Scientist: The target is a polymerase beta nucleotidyltransferase domain-containing protein from the Bacteroidota/Chlorobiota group: MTKRKSEILSAITERLVKQFSPSKIYLFGSYAWGIPTKESDIDILILLSESIEPKARRAATAYKALRDFTDFPIDILVRTSEEFVPYSKVAATLHYKIANQGIVLYEE

The starting nanobody, numbered sequentially, is: QVQLVESGGGSVQPGESLRLSCQASGRISDLNQMAWYRQAPGKQRELVARILALDVTIYGDSAWGRFTISRDNTRNTVYLQMTSLNVEDTAVYYCNGRRWSPDPGGESQNYWGRGTQVTVSS

Predicted complex (target, then binder):
Amino acid sequence: MTKRKSEILSAITERLVKQFSPSKIYLFGSYAWGIPTKESDIDILILLSESIEPKARRAATAYKALRDFTDFPIDILVRTSEEFVPYSKVAATLHYKIANQGIVLYEE
Amino acid sequence: QVQLVESGGGSVQPGESLRLSCQASGRISDLNQMAWYRQAPGKQRELVARILALDVTIYGDSAWGRFTISRDNTRNTVYLQMTSLNVEDTAVYYCNGRRWSPDPGGESQNYWGRGTQVTVSS
């Protein structure tokens, strides 16, 4: 991981931590388990212990918080533990792959 | 089990620099996170800096812009470079390592050093 990319990920992580107070943040997709290109998304899952907001509202908040990061496309999922943990145990799901092969960028 | 030993503490004057080191007995690449915390007399322990996967770093408010956390996996060492020190930075500085549970929501294992004293006084 280059110094430039580490600085971008640090800034993203720091901002998302302030916005959501998450229990965990995962990096997934090609930046975690593949060979990314310049067209590849930075794929992030934000894990919350709980939320009263629907998924679409959480995602909108995350995209708004990161709107000034224009160097890379960013794809964001925001899930609660109740939404994530059951599927993280089901093989052949994306959540399973994130839990087992994702890179944890933050844990509270 | 991982043992963490801090060094590099001491007494300095305001405006000076210090570099703290944290040597691990086991491989720090086996830990998910390394961090520095500090505790001043009469205060609660506070986060100074974390370093995570891909060298993602997070700084506490008191350290921002003045301190830099780094690590060298080949030397099993984590550093805290402190600059522009002031009297409010006087504290015991603790190295922390954390191994996350392989299960989401499982309990992490924490390893703490015994601390190194930093004193900033004129």

Every structure and binding outcome here is computed, not measured.

The first trial is R50P/L54F/V56L/I58K. Binder Arg50 hydrogen-bonds to target Glu107's backbone, while Leu54, Val56 and Ile58 rest on target Ile103, Leu9 and Tyr106, respectively. Does binding survive intact?

Colleague: No, predicted binding weakens greatly, with no reliable pose. Proline may distort its strand, but no change is isolated. The starting design stays the reference.

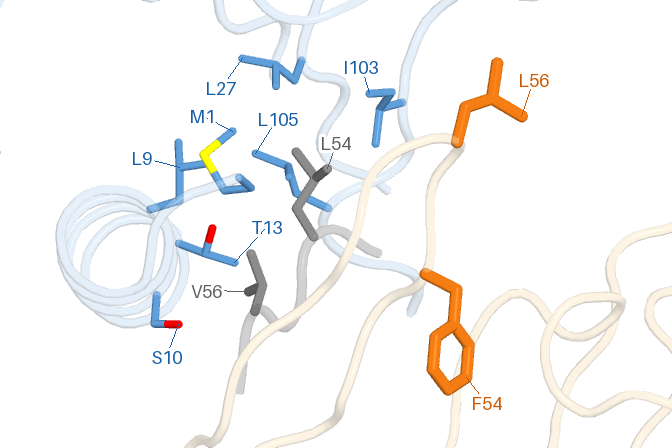
L54F/V56L on the earlier pose near target Leu9 and Ile103, with old side chains gray, new ones orange and target residues blue. These views use one predicted model apiece and draw its polar contacts as dashes; the text counts only contacts that most of the models share.

Scientist: Binder Leu52 touches target Leu105, Ile58 target Tyr106, and Trp100 target Val104 and Glu107. Is L52A/I58R/W100R positive, negative or null for predicted affinity?

Colleague: Positive, most likely, and it becomes the reference. Ala52 and Arg58 keep the packing, Arg58 adds a salt bridge to target Glu14, and Arg100 hydrogen-bonds to the backbone of target Ala99 and Gly102. These polar partners may outweigh the loss of binder Arg50's bond.

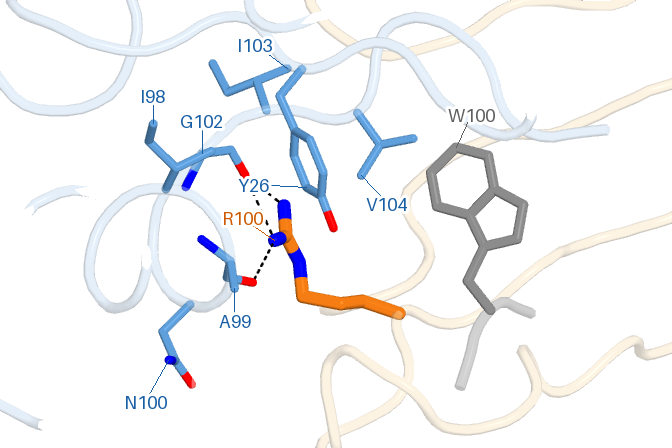
W100R beside target Ala99, Gly102 and Val104.

Scientist: Is A53P/G105S/Q109E an improvement? Binder Ala53 sits on target Ile103, Gly105 grazes target Val85, and Gln109 has no lasting contact.

Colleague: Yes, a large predicted improvement, and the new reference. Pro53 stays on target Ile103, Ser105 settles against target Val85, and Glu109 remains free. Binder Gln33, Arg100 and Pro104 also gain contacts, so the changes may together steady the loops.

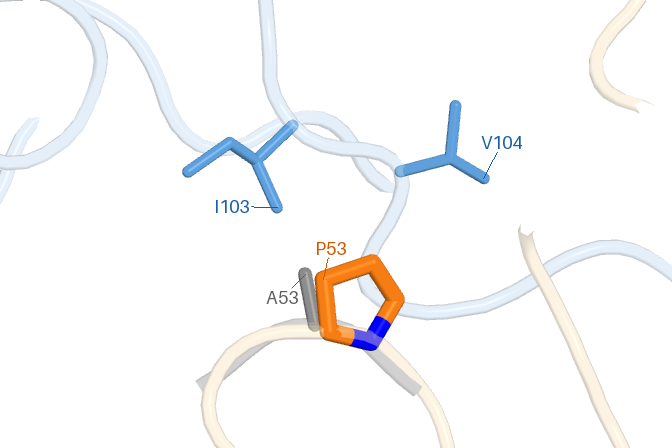
A53P beside target Ile103 and Val104.

Scientist: Does binding survive Q33R/D55S/R100N? Binder Gln33 bonds to target Val104's backbone, Asp55 skims target Ser6 and Ser10, and Arg100 holds target Ala99 and Gly102.

Colleague: No, it is predicted to weaken sharply. Arg33 forms a salt bridge with target Glu107 and Ser55 still skims, but Asn100 loses the backbone bonds, probably because it is too short.

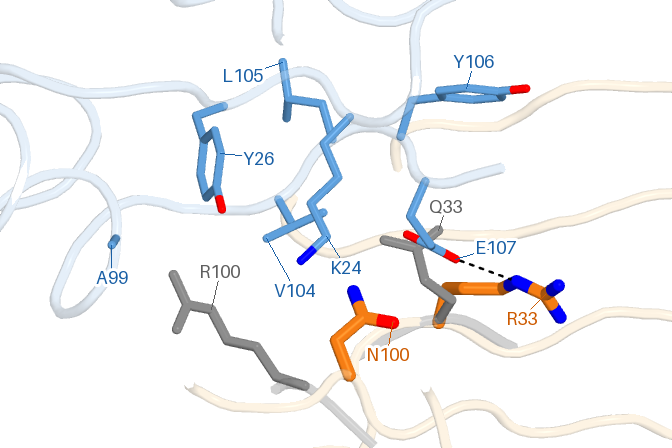
R100N/Q33R near target Ala99, Val104 and Glu107.

Scientist: Rate R98D. Binder Arg98 hydrogen-bonds to the backbone of target Glu107 and Glu108.

Colleague: Negative for predicted affinity, most likely. Aspartate loses those bonds and brings its negative charge close to target Glu107, which probably repels it.

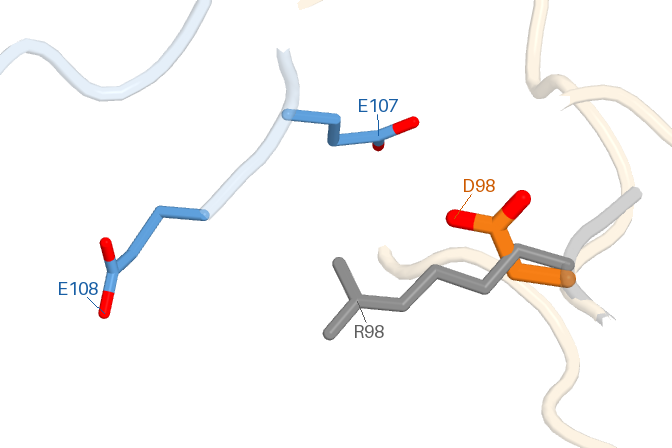
R98D beside target Glu107 and Glu108.

Scientist: Does Q33I/V56I/R58Y/S105W beat the reference? Binder Gln33 contacts target Val104 and Glu107, Val56 target Leu9 and Ser10, Arg58 target Glu14 and Tyr106, and Ser105 target Val85.

Colleague: No, it's a predicted step backward. Every replacement packs against the target, with Ile56 reaching target Leu105 and Tyr58 target Val17. Extra packing may not repay the lost salt bridge to Glu14 and hydrogen bond to Val104.

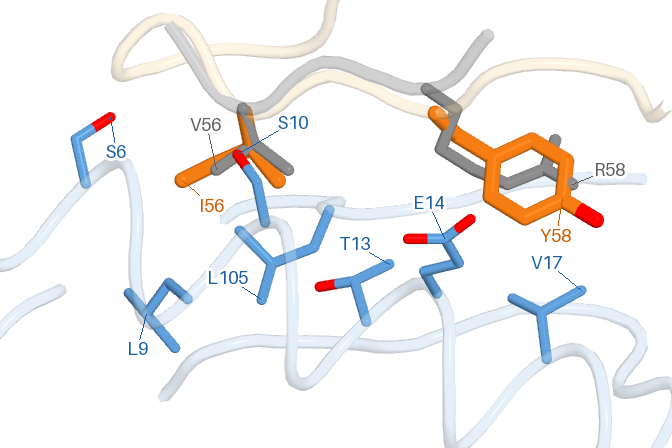
V56I/R58Y near target Leu9, Glu14 and Val17.

Scientist: Binder Gln33 bonds to target Val104, Pro102 brushes target Ala99, Asp103 pairs with target Lys89, and Ser108 bonds to target Glu107. Does binding withstand Q33R/P102R/D103Y/S108V?

Colleague: No, modelled binding falls steeply. Losing polar partners and a rigid proline could contribute, but there is no trustworthy pose to inspect.

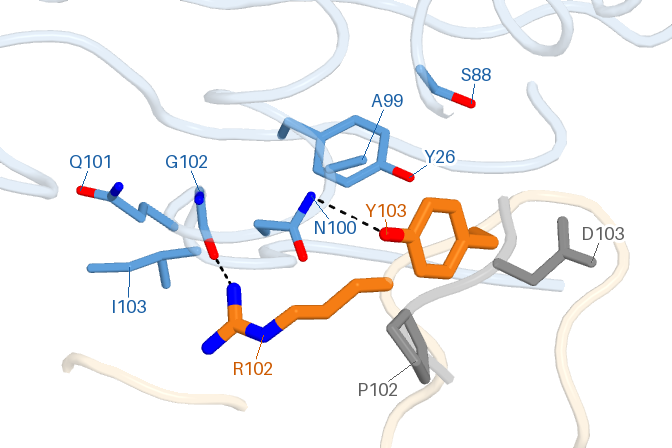
P102R/D103Y near target Ser88, Ala99 and Asn100.

Scientist: How does P53E rate? Binder Pro53 lies against target Ile103.

Colleague: Most likely negative, by the prediction. Glu53 keeps that contact and bonds to target Val104's backbone, but binder Gln33 loses its own bond there and Ala52 leaves target Leu105. Proline's ring may hold the loop in a useful shape.

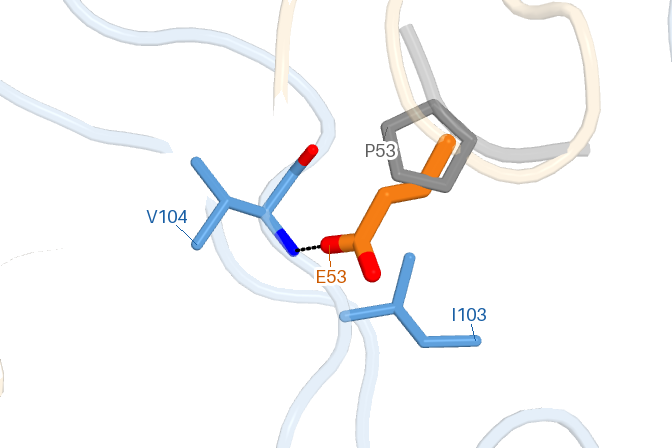
P53E beside target Ile103 and Val104.

Scientist: Is P53L/T57D/R58P an improvement? Binder Pro53 meets target Ile103, Thr57's backbone bonds to target Ser10, and Arg58 pairs with target Glu14.

Colleague: No, it's a large predicted step backward, and the placement is uncertain. Pro58 cannot form the salt bridge, and Asp57 may be unwelcome near that acidic helix.

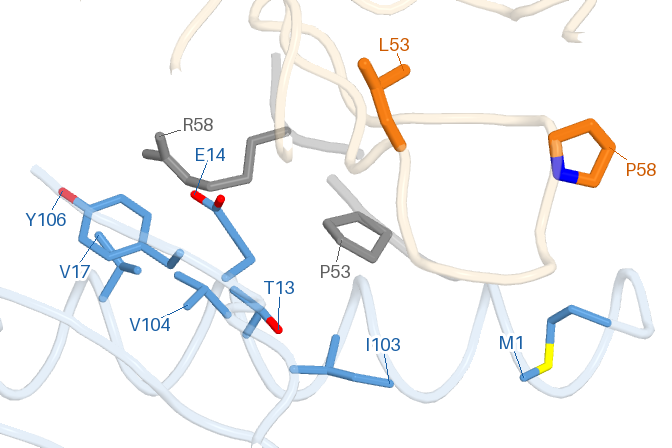
R58P/P53L on the earlier pose near target Glu14, Ile103 and Tyr106.

Scientist: Does binding survive L54Y/V56Q/P104H? Binder Leu54 and Val56 share target Leu9, while Pro104 nestles among target Phe84, Val85, Ser88 and Ala99.

Colleague: No, it is expected to weaken greatly, and no dependable pose emerges. Larger, more polar side chains may fit these mostly nonpolar patches poorly.

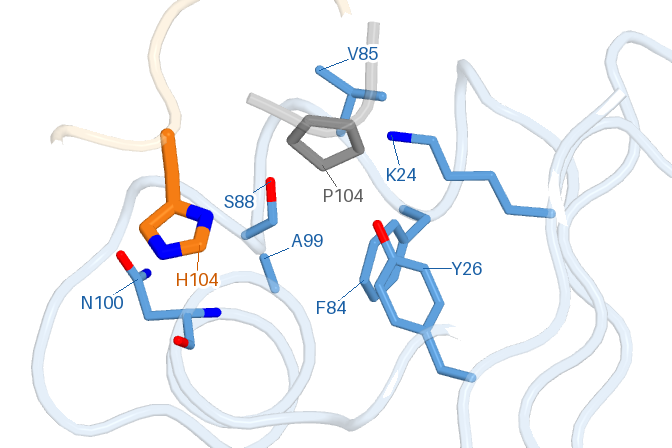
P104H on the earlier pose near target Phe84, Val85 and Ala99.

Scientist: Rate E107P. The binder's own Glu107 has no stable contact with the target.

Colleague: Positive for predicted affinity, most likely, so this becomes the reference. Pro107 has no stable contact either, but binder Arg100 gains a bond to target Ile98's backbone, while Pro104 leaves target Ala99. The benefit seems indirect, perhaps from a stiffer loop or less negative charge.

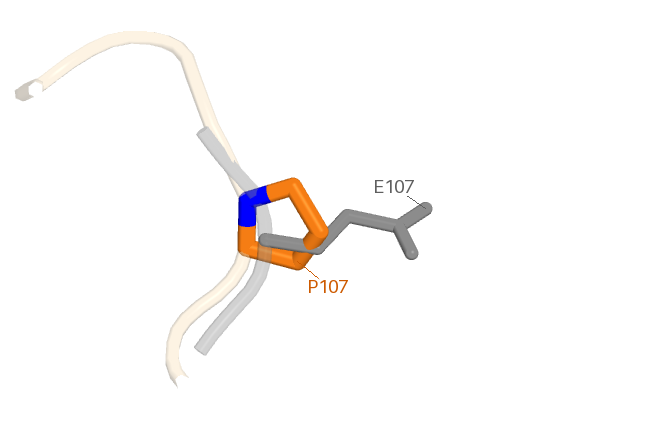
E107P in the binder, with no target residue close enough to draw.

Scientist: Does R100K/P104G/S105L improve on that? Binder Arg100 bonds to target Ile98, Ala99 and Gly102, and Pro104 and Ser105 both touch target Val85.

Colleague: No, it's predicted to be far worse. Lys100 misses target Ile98, while Gly104 trades packing for backbone bonds and Leu105 takes over target Phe84 and Ser88. Glycine may loosen the loop, and lysine lacks arginine's broad spread of hydrogen-bond donors.

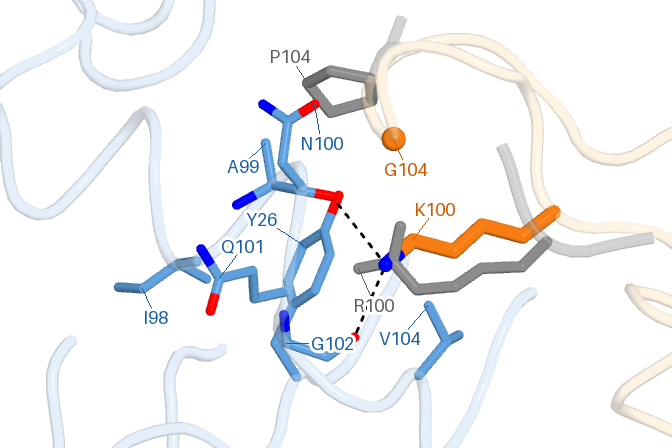
R100K/P104G near target Tyr26, Ile98 and Gly102.

Scientist: Is binding intact after L54A/R100S/S101F? Binder Leu54 covers target Leu9 and Ile103, Arg100 grips the target backbone, and Ser101 grazes target Lys24.

Colleague: No, computed binding is much weaker. Ala54 touches target Met1, Ser100 bonds to target Glu107, and Phe101's backbone to target Lys24. These probably cannot replace leucine's packing and arginine's reach.

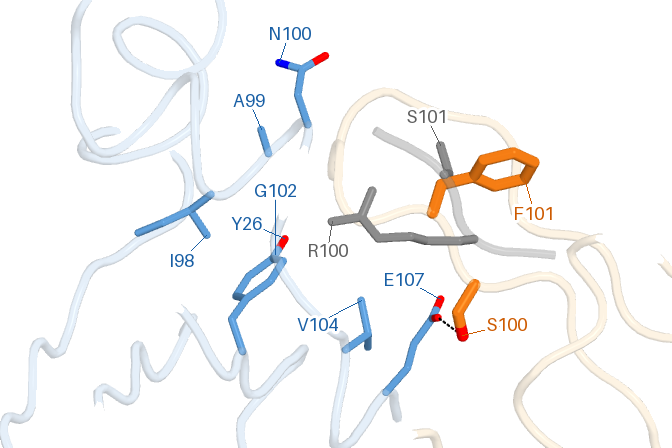
R100S/S101F near target Ala99, Val104 and Glu107.

Scientist: Positive, negative or null for Q33T/R99L/G106R/S108G? Binder Gln33 bonds to target Val104 and Ser108 to target Glu107, while Arg99 and Gly106 lack steady partners.

Colleague: Most likely positive for predicted affinity, and it becomes the reference. Thr33 lets go and binder Asn32 takes over the bond to target Val104. Leu99 only brushes the target, while the backbones of Arg106 and Gly108 bond to target Lys24 and Glu107, respectively. The loops may seat better, though no single change earns the credit.

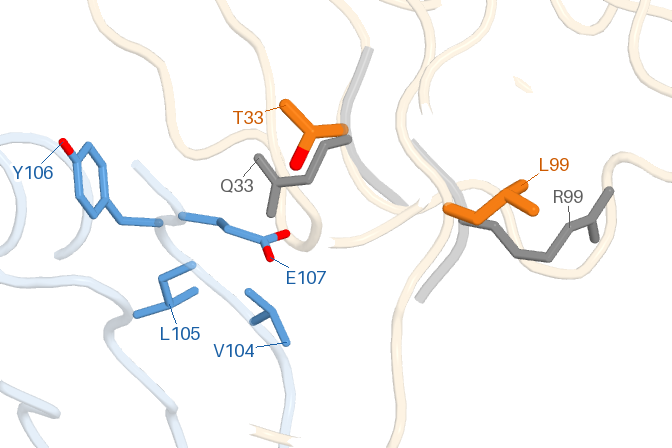
Q33T/R99L near target Val104 and Glu107.

Scientist: Is L54R/R58K/R98S/R100H an improvement? Binder Leu54 lies on target Met1, Leu9 and Ile103, and the arginines engage target Glu14, Glu107 and the backbone around Ala99.

Colleague: No, it's a major predicted setback, with no credible pose. Placing charge in a nonpolar patch while replacing those arginines probably disturbs several anchors at once.

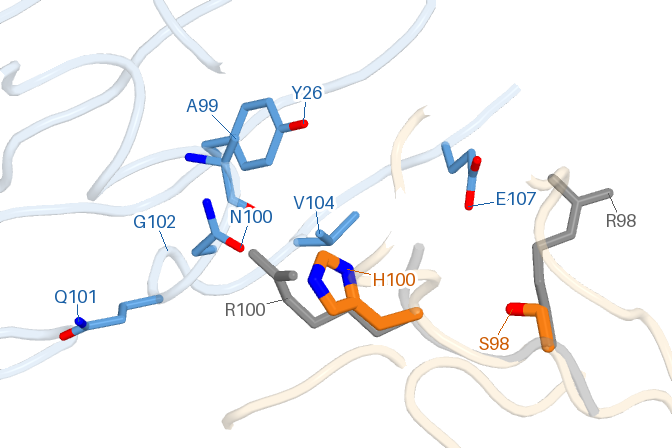
R100H/R98S on the earlier pose near target Ala99, Gly102 and Glu107.

Scientist: Does binding survive R50Y/L54Q/D103N? Binder Leu54 fills that same patch, while Arg50 skims target Tyr106 and Glu107, and Asp103 target Lys24.

Colleague: No, predicted binding drops sharply. Yet Tyr50 and Gln54 bond to the backbones of target Leu105 and Tyr31, respectively, and Asn103 stays peripheral. The contacts don't readily explain this, though burying a polar glutamine may be costly.

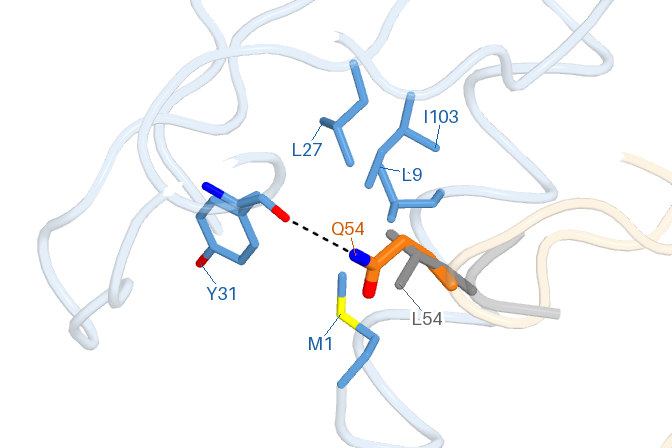
L54Q among target Met1, Leu27, Tyr31 and Ile103.

Scientist: Rate R58M/R100W/P107E. Binder Arg58 pairs with target Glu14, Arg100 holds the backbone around target Ala99, and Pro107 grazes target Glu107.

Colleague: Strongly negative for predicted affinity, most likely. The nanobody docks differently, with Met58 on target Tyr63, Trp100 on target Leu77 and binder Glu107 paired with target Arg79. Losing both arginines may undo the original placement.

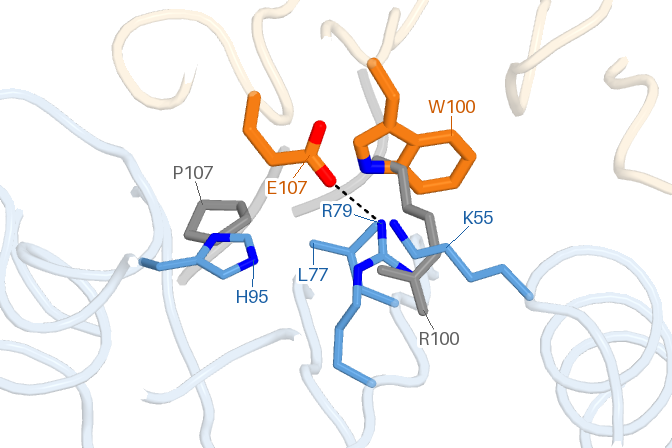
R100W/P107E near target Leu77, Arg79 and His95, with the old binder laid onto the new pose.

Scientist: Which design is best overall?

Colleague: The one combining L52A/I58R/W100R, A53P/G105S/Q109E, E107P and Q33T/R99L/G106R/S108G. It has a confidently modelled interface and is predicted to bind far better than the start: QVQLVESGGGSVQPGESLRLSCQASGRISDLNTMAWYRQAPGKQRELVARIAPLDVTRYGDSAWGRFTISRDNTRNTVYLQMTSLNVEDTAVYYCNGRLRSPDPSRPGENYWGRGTQVTVSS

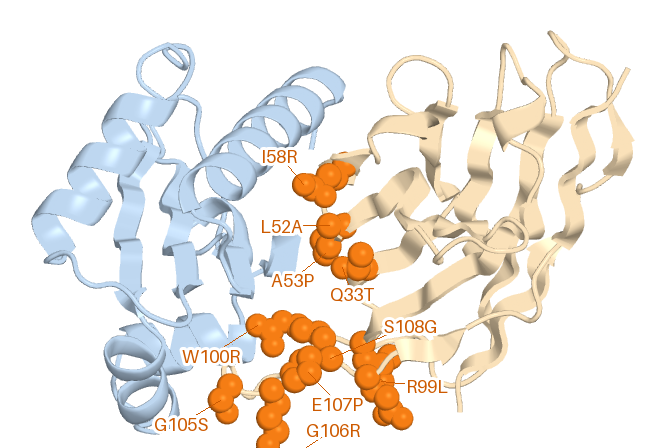
The final complex, with the target pale blue, the binder pale orange and changed side chains as orange spheres.

Scientist: What does this target want from a binder?

Colleague: In the binder's CDR2, the predictions favor nonpolar Pro53, Leu54 and Val56 against target Leu9, Ile103 and Leu105, with Arg58 reaching target Glu14. In CDR3, they favor Arg98 at the target's acidic tail, Arg100 bonding to the backbone of target Ile98, Ala99 and Gly102, Pro104 against target Phe84 and Val85, and proline at binder position 107.

They disfavor acidic side chains at binder positions 53, 98 and 107, each tested alone. Less certainly, since those changes come in groups, they argue against polar replacements at 54 and 56 and against giving up Arg58, Arg100 or Pro104.